# Editing a minibinder against ferredoxin–NADP reductase B

A tryptophan on a β-strand is the landmark of this site on the FAD-binding domain of ferredoxin–NADP reductase B from *Sorangium cellulosum*. The site also includes a loop carrying leucine and phenylalanine, and a strand carrying lysine and arginine.

Target sequence: AEPFEARLVAVRPLSPFVRELSFERADGKAFLFEAGQWVNLVLPLPGGEVKRAYSIASAPDGSPRFDLAVTRVEGGAGSEYLHRLEPGATLRAVGPHGLFTRD

The starting design, a helical minibinder of 92 residues, is: MEGVDLEAALRSKRFVERHPELARYLMMLLGMKYAEAANAVYEAGDREGLSEAEVERRLTEEHAKVVYVVSQVLLREDPRFRRLYEEAKRAE

The predicted pose of the binder on its target:
Amino acid sequence: AEPFEARLVAVRPLSPFVRELSFERADGKAFLFEAGQWVNLVLPLPGGEVKRAYSIASAPDGSPRFDLAVTRVEGGAGSEYLHRLEPGATLRAVGPHGLFTRD
Amino acid sequence: MEGVDLEAALRSKRFVERHPELARYLMMLLGMKYAEAANAVYEAGDREGLSEAEVERRLTEEHAKVVYVVSQVLLREDPRFRRLYEEAKRAE
Repeated sequence: AEPFEARLVAVRPLSPFVRELSFERADGKAFLFEAGQWVNLVLPLPGGEVKRAYSIASAPDGSPRFDLAVTRVEGGAGSEYLHRLEPGATLRAVGPHGLFTRD
Repeated sequence: MEGVDLEAALRSKRFVERHPELARYLMMLLGMKYAEAANAVYEAGDREGLSEAEVERRLTEEHAKVVYVVSQVLLREDPRFRRLYEEAKRAE
């Protein structure tokens, strides 16, 4: 799978500890995935970039969009970073990955 | 102990067409369990300074382990899944 830029377009609290982060491909191309697939996000943390996997929580619809459900884990730098992220931010992503990806 | 090839079942058009809700559930469960395991590998890699190749090797191992563990849970909790899987495999 090729890396791409993902833009955060919406954030919706699902519970006190879980947020739905709605992303889209910044280039506007369709994000083609299947149920059960995940993406890797590259997170620019203070100690350097790290990679974290998130299963895709939305159904594919042929659009550039995909949603992730991110649980905030106290002391978990990646999840805390994502819970502070605001719409408009972009991250590098790689995917989709799963049982049926060609990678 | 008899192994169930859950990945092969989920790749089977016949199995998925006969059991679409089960297939979707299993694929979502596998994806969630693998992402959790992958993050444990990534976190260990960050902490220990593992090479990209070693991280990829561990990710491959974790993928196989997750598929195996989910299969064992299903065999323990729903023996009808085992019968449906074996029936679908024979029909291919």

All structures here are computed rather than measured, so read every effect on binding as a prediction. Each mutant is made from the baseline, the best design so far, and compared with it. Edits are always to the binder.

## Arg11→Phe and Glu43→Pro

Rank the mutant with Arg11→Phe and Glu43→Pro against the baseline: which binds more strongly?

Result: The baseline, by a wide predicted margin. In the baseline, Arg11 of helix 1 rests on target Phe100, and Glu43 of helix 2 forms a salt bridge with target Arg52. The mutant cannot be placed reliably. Proline removes the charge and may distort the helix, but the two edits' effects cannot be separated.

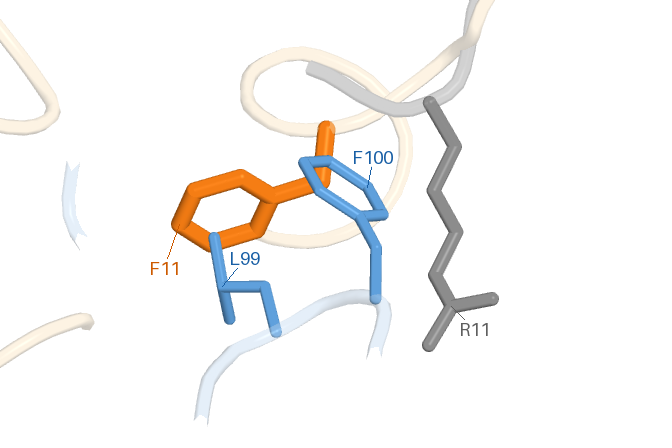
Arg11→Phe overlaid on the baseline pose, with the old side chain gray, the new one orange, and target Leu99 and Phe100 blue. Throughout, dashed lines are the polar contacts of just the one model drawn; the text counts only contacts that most of the models share.

## Leu10→Tyr

Does Leu10→Tyr favor binding or disfavor it?

Result: It strongly disfavors predicted binding. Leu10 in helix 1 lies against target Phe100, whereas the mutant finds no dependable binding position. A rigid ring with a polar tip may fit poorly in the leucine's space.

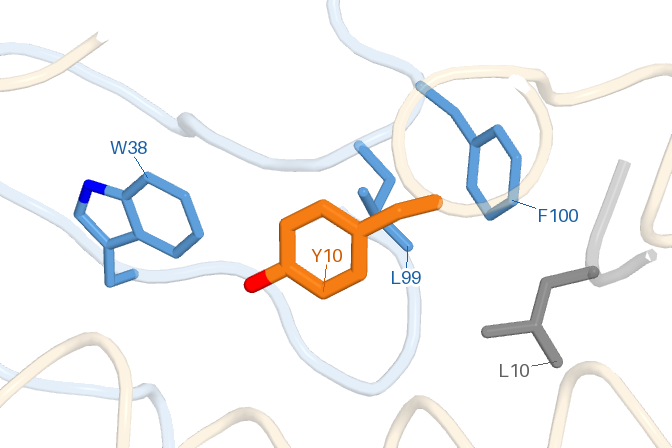
Leu10→Tyr overlaid on the baseline pose, with target Trp38, Leu99 and Phe100.

## Met27→Tyr

Does the Met27→Tyr mutant still hold onto the target as well as before?

Result: No, it is predicted to hold on less well. This helix 2 position keeps its contact with target Phe100 and adds target Ala35, while binder Tyr34 reaches target Leu99. The added contacts do not explain the decline, though flexible methionine may follow these loops better than a ring.

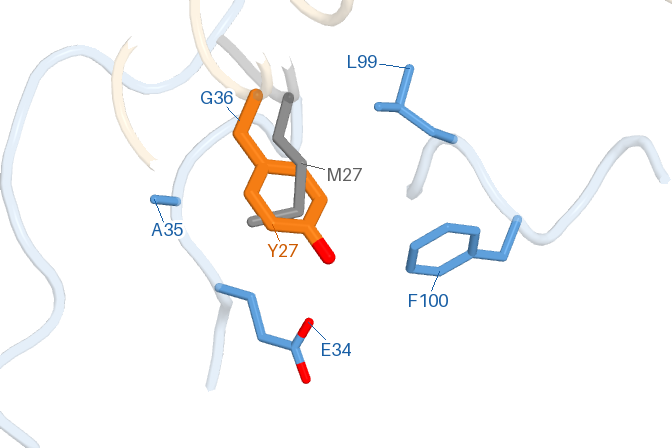
Met27→Tyr with target Glu34, Ala35, Gly36, Leu99 and Phe100.

## Gly31→Met

Suppose Gly31→Met is swapped in. Would that be an upgrade for binding?

Result: No, a large predicted downgrade. Gly31 in helix 2 only grazes target Gly36, Trp38 and Ser55, and with methionine no convincing complex emerges. The helix probably passes too close to the target here for a long side chain.

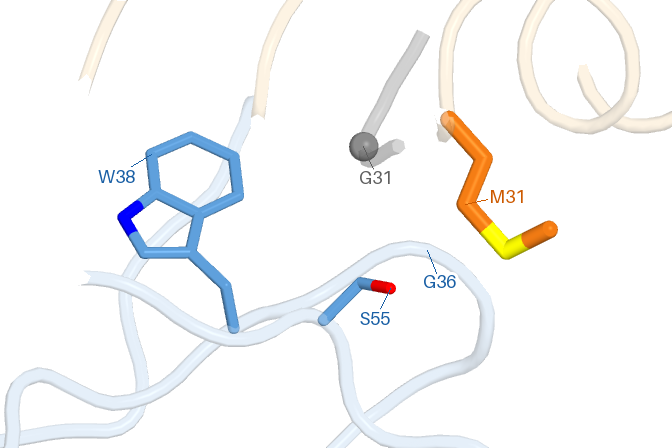
Gly31→Met overlaid on the baseline pose, with target Gly36, Trp38 and Ser55.

## Ser12→Ala and Asp46→Glu

How do Ser12→Ala and Asp46→Glu look for binding?

Result: Promising: predicted binding improves, and both edits enter the baseline. Position 12 in helix 1 makes no lasting target contact in either form. Glu46 in helix 2, like the shorter aspartate, touches target Val50 and pairs with target Arg52.

The binder shifts, however. Its Lys13 and Leu26 meet target Leu99, and its Arg24 forms a salt bridge with target Glu34. Its Arg11 leaves target Phe100, while its Leu30 and His63 leave target Leu99. Glutamate's reach may allow this reseating, and alanine may steady its helix, but neither edit is tested alone.

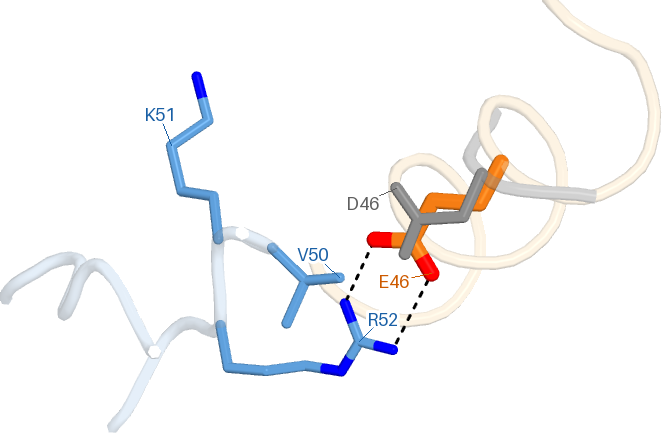
Asp46→Glu with target Val50, Lys51 and Arg52.

## Leu26→Phe

Is Leu26→Phe a gain, a loss or neutral for binding?

Result: A large predicted loss. Leu26 in helix 2 sits against target Leu99, and phenylalanine fails to keep that contact. Binder Lys13, Arg24 and Met27 also lose their links to target Leu99, Glu34 and Gly36, respectively. The bulkier ring seems to unsettle this whole end of the interface.

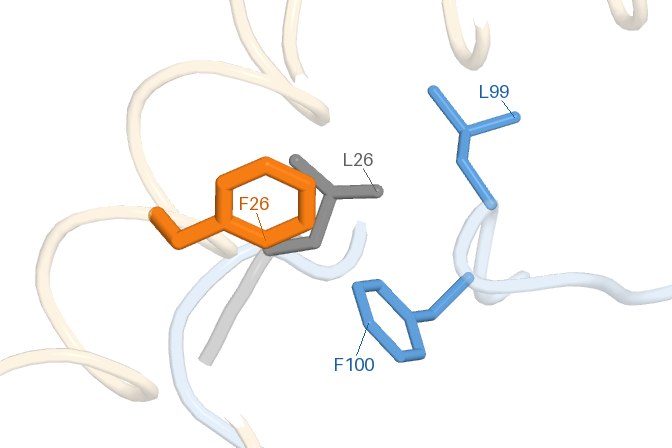
Leu26→Phe with target Leu99 and Phe100.

## Glu43→Asp

Which binds more strongly, the Glu43→Asp mutant or the baseline?

Result: The baseline is predicted to be stronger. Either acid forms the salt bridge from helix 2 to target Arg52. Elsewhere, binder Tyr34 gains target Gly98 and binder Val67 loses target Leu99. Keeping the bridge with a shorter side chain may pull the binder into a less favorable position.

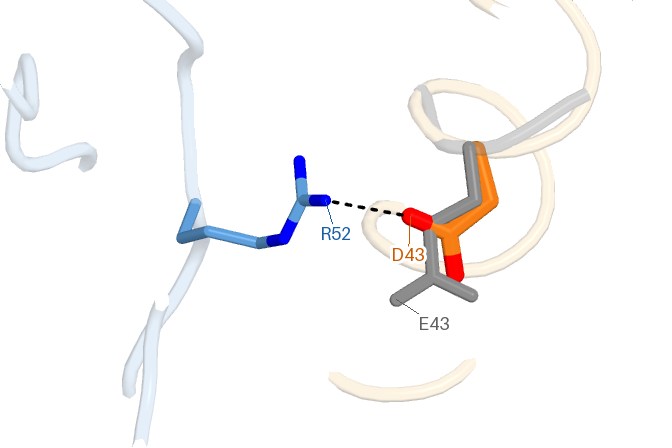
Glu43→Asp with target Arg52.

## Tyr42→Thr

Does Tyr42→Thr work for binding or against it?

Result: Heavily against it, the prediction says. Tyr42 in helix 2 hydrogen-bonds to target Asn40 and lies against both that residue and target Lys51. The mutant has no trustworthy placement. Threonine also has a hydroxyl, but probably lacks the reach and broad surface that the ring provides.

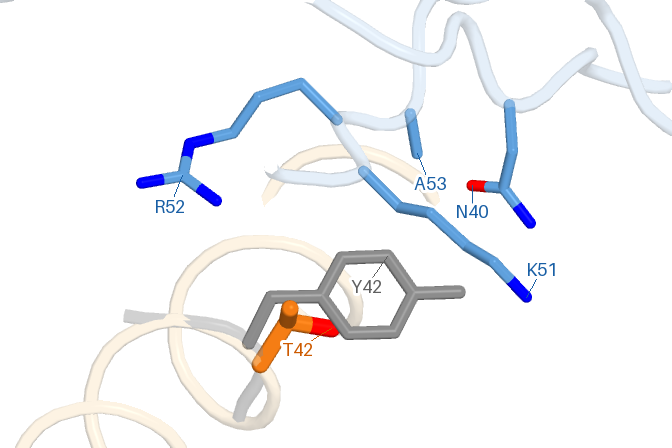
Tyr42→Thr with target Asn40, Lys51, Arg52 and Ala53.

## Ala35→Val

With Ala35→Val, does the binder hold onto the target as well as before?

Result: Yes, and it is predicted to hold even better, so valine joins the baseline. Binder Ala35 in helix 2 touches target Ala53 and Tyr54. Valine keeps both and adds target Trp38 and Ser55. Binder Met28 also settles against target Ala35, and binder Glu43 against target Arg52. The compact, branched side chain appears to fill spare room over the strands.

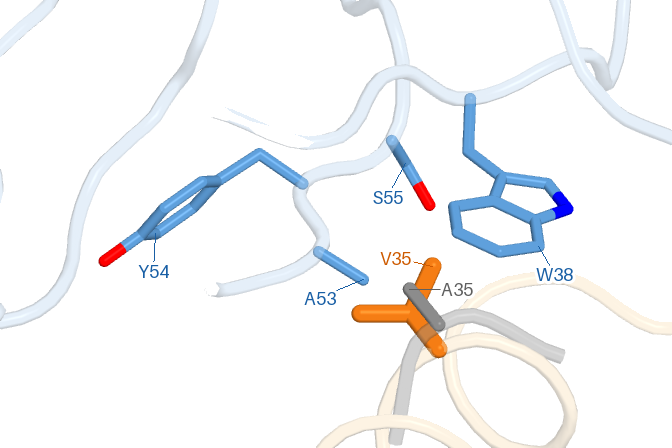
Ala35→Val with target Trp38, Ala53, Tyr54 and Ser55.

## Leu30→Phe

Would swapping in Leu30→Phe be an upgrade?

Result: No, more of a wash in the prediction, and leucine stays. In this baseline, Leu30 of helix 2 again touches target Leu99, while phenylalanine has no regular partner on the target. That contact therefore seems dispensable.

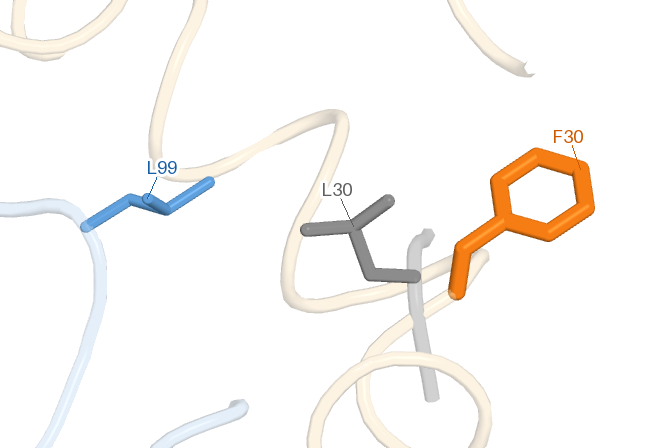
Leu30→Phe with target Leu99.

## Glu17→Thr and Val35→Met

How does the pairing of Glu17→Thr and Val35→Met look?

Result: Poor; predicted binding deteriorates sharply. Position 17 in helix 1 touches target Leu99 either way. Binder Met35 keeps target Ala53, Tyr54 and Ser55 but loses target Trp38, which binder Met27 now reaches. Binder Ala23 leaves target Leu99, and binder Met28 leaves target Ala35. Methionine may be too long for valine's niche, although the threonine could also contribute.

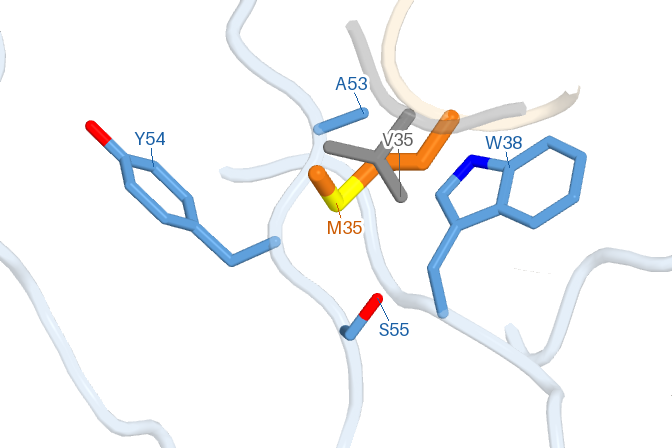
Val35→Met with target Trp38, Ala53, Tyr54 and Ser55.

## Val35→Trp

Which label fits Val35→Trp: gain, loss or neutral?

Result: Loss, and the predicted drop is large. Valine nestles among target Trp38, Ala53, Tyr54 and Ser55, whereas the tryptophan mutant has no clear binding arrangement. The space apparently takes something a little bigger than alanine, but not a double ring.

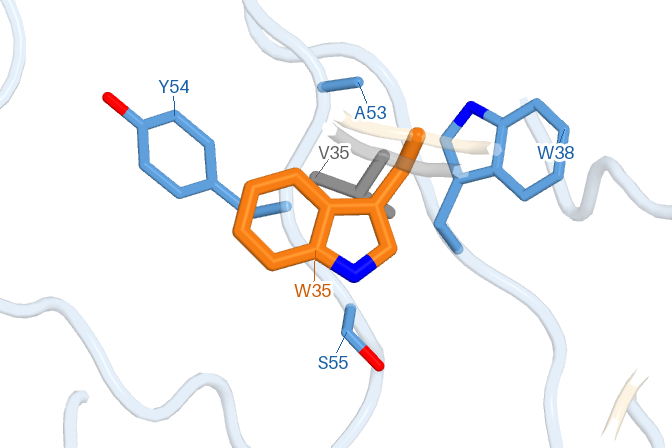
Val35→Trp with target Trp38, Ala53, Tyr54 and Ser55.

## Val67→Phe

Set Val67→Phe against the baseline: which binds more strongly?

Result: The baseline has the stronger computed binding. Val67 reaches target Leu99 from helix 3. Phenylalanine gives up that contact, and binder Met28 parts from target Ala35. The ring may be too large to tuck in beside the target's loop.

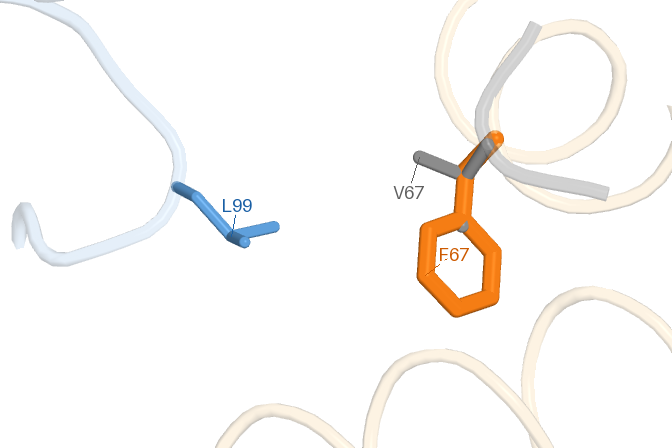
Val67→Phe with target Leu99.

## Gly31→Tyr

Is binding favored or disfavored by Gly31→Tyr?

Result: Greatly disfavored, as modelled. Glycine just brushes target Ser55, while tyrosine presses against it and binder Met27 gains target Trp38. These contacts alone do not explain the drop. As with methionine here, the added bulk probably keeps helix 2 from seating well.

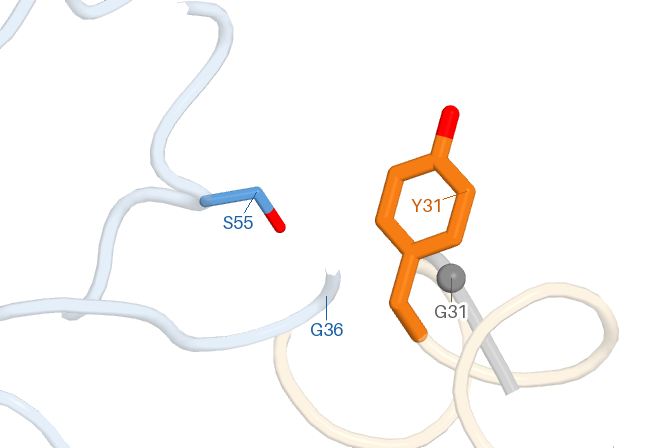
Gly31→Tyr with target Gly36 and Ser55.

## Tyr34→Leu

Does the Tyr34→Leu mutant keep as good a hold on the target?

Result: Yes, its predicted hold is better still, and it becomes the baseline. Both side chains reach from helix 2 to target Trp38 and Leu99. Binder Met27 gains target Trp38, while binder Val35 loses target Tyr54 and Ser55. The smaller, wholly nonpolar leucine may fit its hydrophobic partners more comfortably.

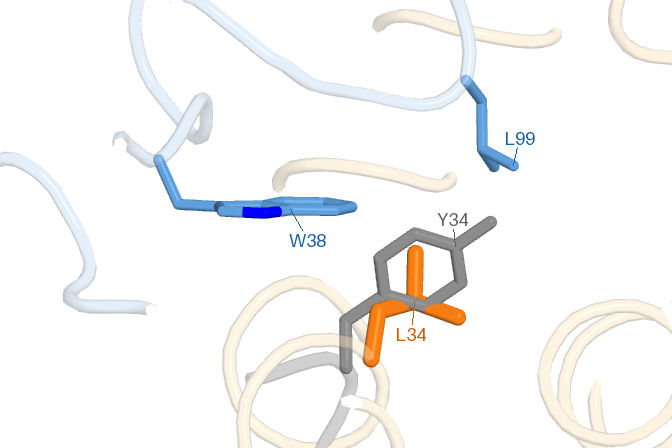
Tyr34→Leu with target Trp38 and Leu99.

## Leu10→Met

Suppose the binder takes Leu10→Met. Is that an upgrade?

Result: No, predicted binding is about the same, so the baseline stands. In the present pose, neither side chain stays in touch with the target. Flexible methionine may fit this part of helix 1 where tyrosine does not, although the two edits start from different baselines.

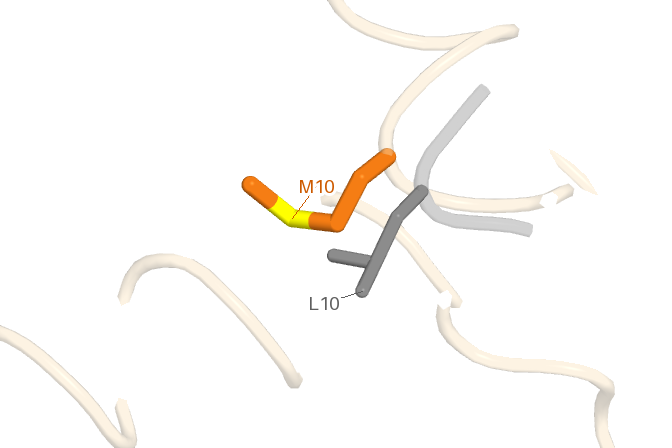
Leu10→Met, with no target residue near enough to draw.

## Thr60→Ile

How does Thr60→Ile look for binding?

Result: Unremarkable, with predicted binding essentially unchanged, and the edit is not kept. Neither residue at this helix 3 position engages the target consistently, so the extra hydrophobic surface probably has nothing to bind.

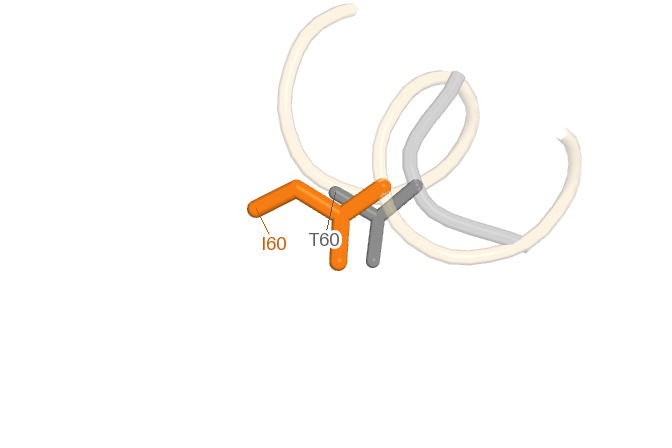
Thr60→Ile, with no target residue close enough to show.

## Lys13→Leu

Does Lys13→Leu count as a gain, a loss or neutral?

Result: Neutral in the prediction, and lysine remains. Both side chains merely skim target Leu99 from helix 1, which suggests the charge matters little here. Binder Arg24 loses its packing against target Glu34 at no evident cost.

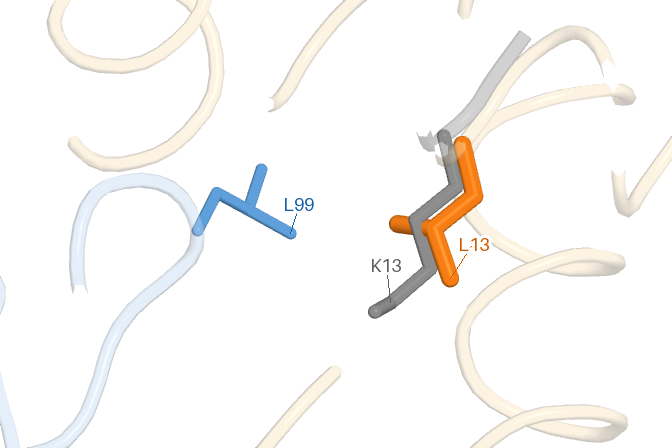
Lys13→Leu with target Leu99.

## Glu17→His and Tyr42→Arg

Rank Glu17→His with Tyr42→Arg against the baseline: which binds more strongly?

Result: The baseline is predicted to be far stronger. Binder Glu17 touches target Leu99, and histidine adds a hydrogen bond to that residue's backbone and contacts with target Phe100 and Thr101. Binder Arg42 keeps tyrosine's contact with target Lys51 and its hydrogen bond to target Asn40, but no longer packs against the asparagine. Binder Glu52 gains a salt bridge to target Lys51, while binder Arg24 and Met28 lose packing against target Glu34 and Ala35, respectively.

Losing the ring and placing a positive charge near target Lys51 and Arg52 may outweigh the new contacts, though neither edit is isolated.

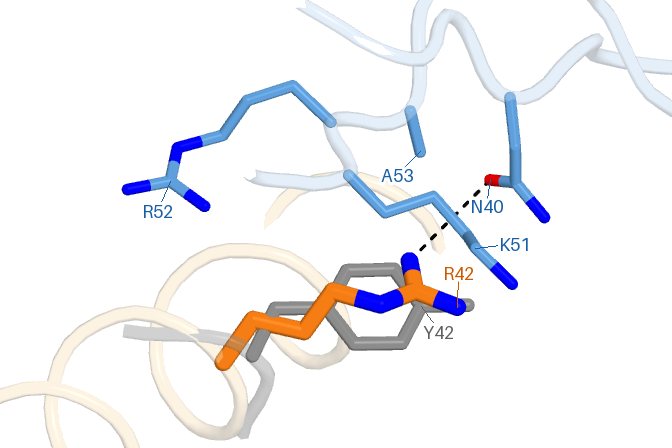
Tyr42→Arg with target Asn40, Lys51, Arg52 and Ala53.

## The final design

The best design carries Ser12→Ala, Tyr34→Leu, Ala35→Val and Asp46→Glu. It has a well-defined modelled interface and is predicted to bind far better than the starting design.

Final sequence: MEGVDLEAALRAKRFVERHPELARYLMMLLGMKLVEAANAVYEAGEREGLSEAEVERRLTEEHAKVVYVVSQVLLREDPRFRRLYEEAKRAE

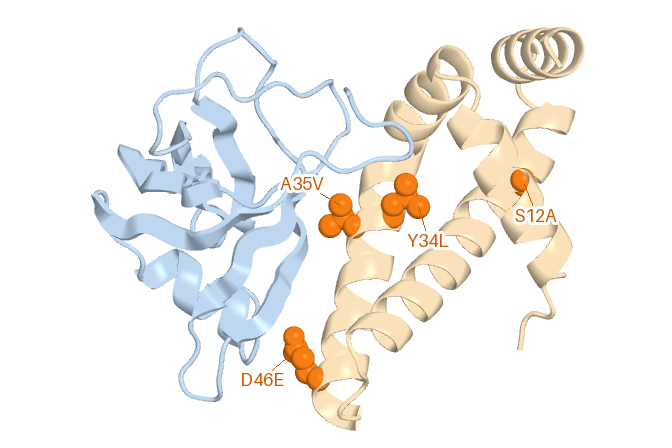
The final complex, with the target pale blue, the binder pale orange and the side chains that differ from the start as orange spheres.

## What does this target want from a binder?

The predictions favor an interface carried mainly by helix 2. Around target Trp38, Leu99 and Phe100, they prefer nonpolar side chains without rings: binder Leu26, Met27, Leu34 and Val35, supported by Val67 from helix 3. Glycine fares best of the residues tried at binder position 31.

Along the target's strands, they favor binder Tyr42, which offers both a ring and a hydrogen bond to target Asn40. Glutamates at binder positions 43 and 46 suit target Arg52, though the evidence for 46 comes from a paired edit. Binder Asn39 hydrogen-bonds to the backbone of target Ala53, but its importance is untested.

The predictions argue against aromatic rings at binder positions 10, 26, 27 and 67, bulky side chains at 31 and 35, and shorter ones at 42 and 43. They appear to reward a side chain that fits its space more than one that simply touches more of the target.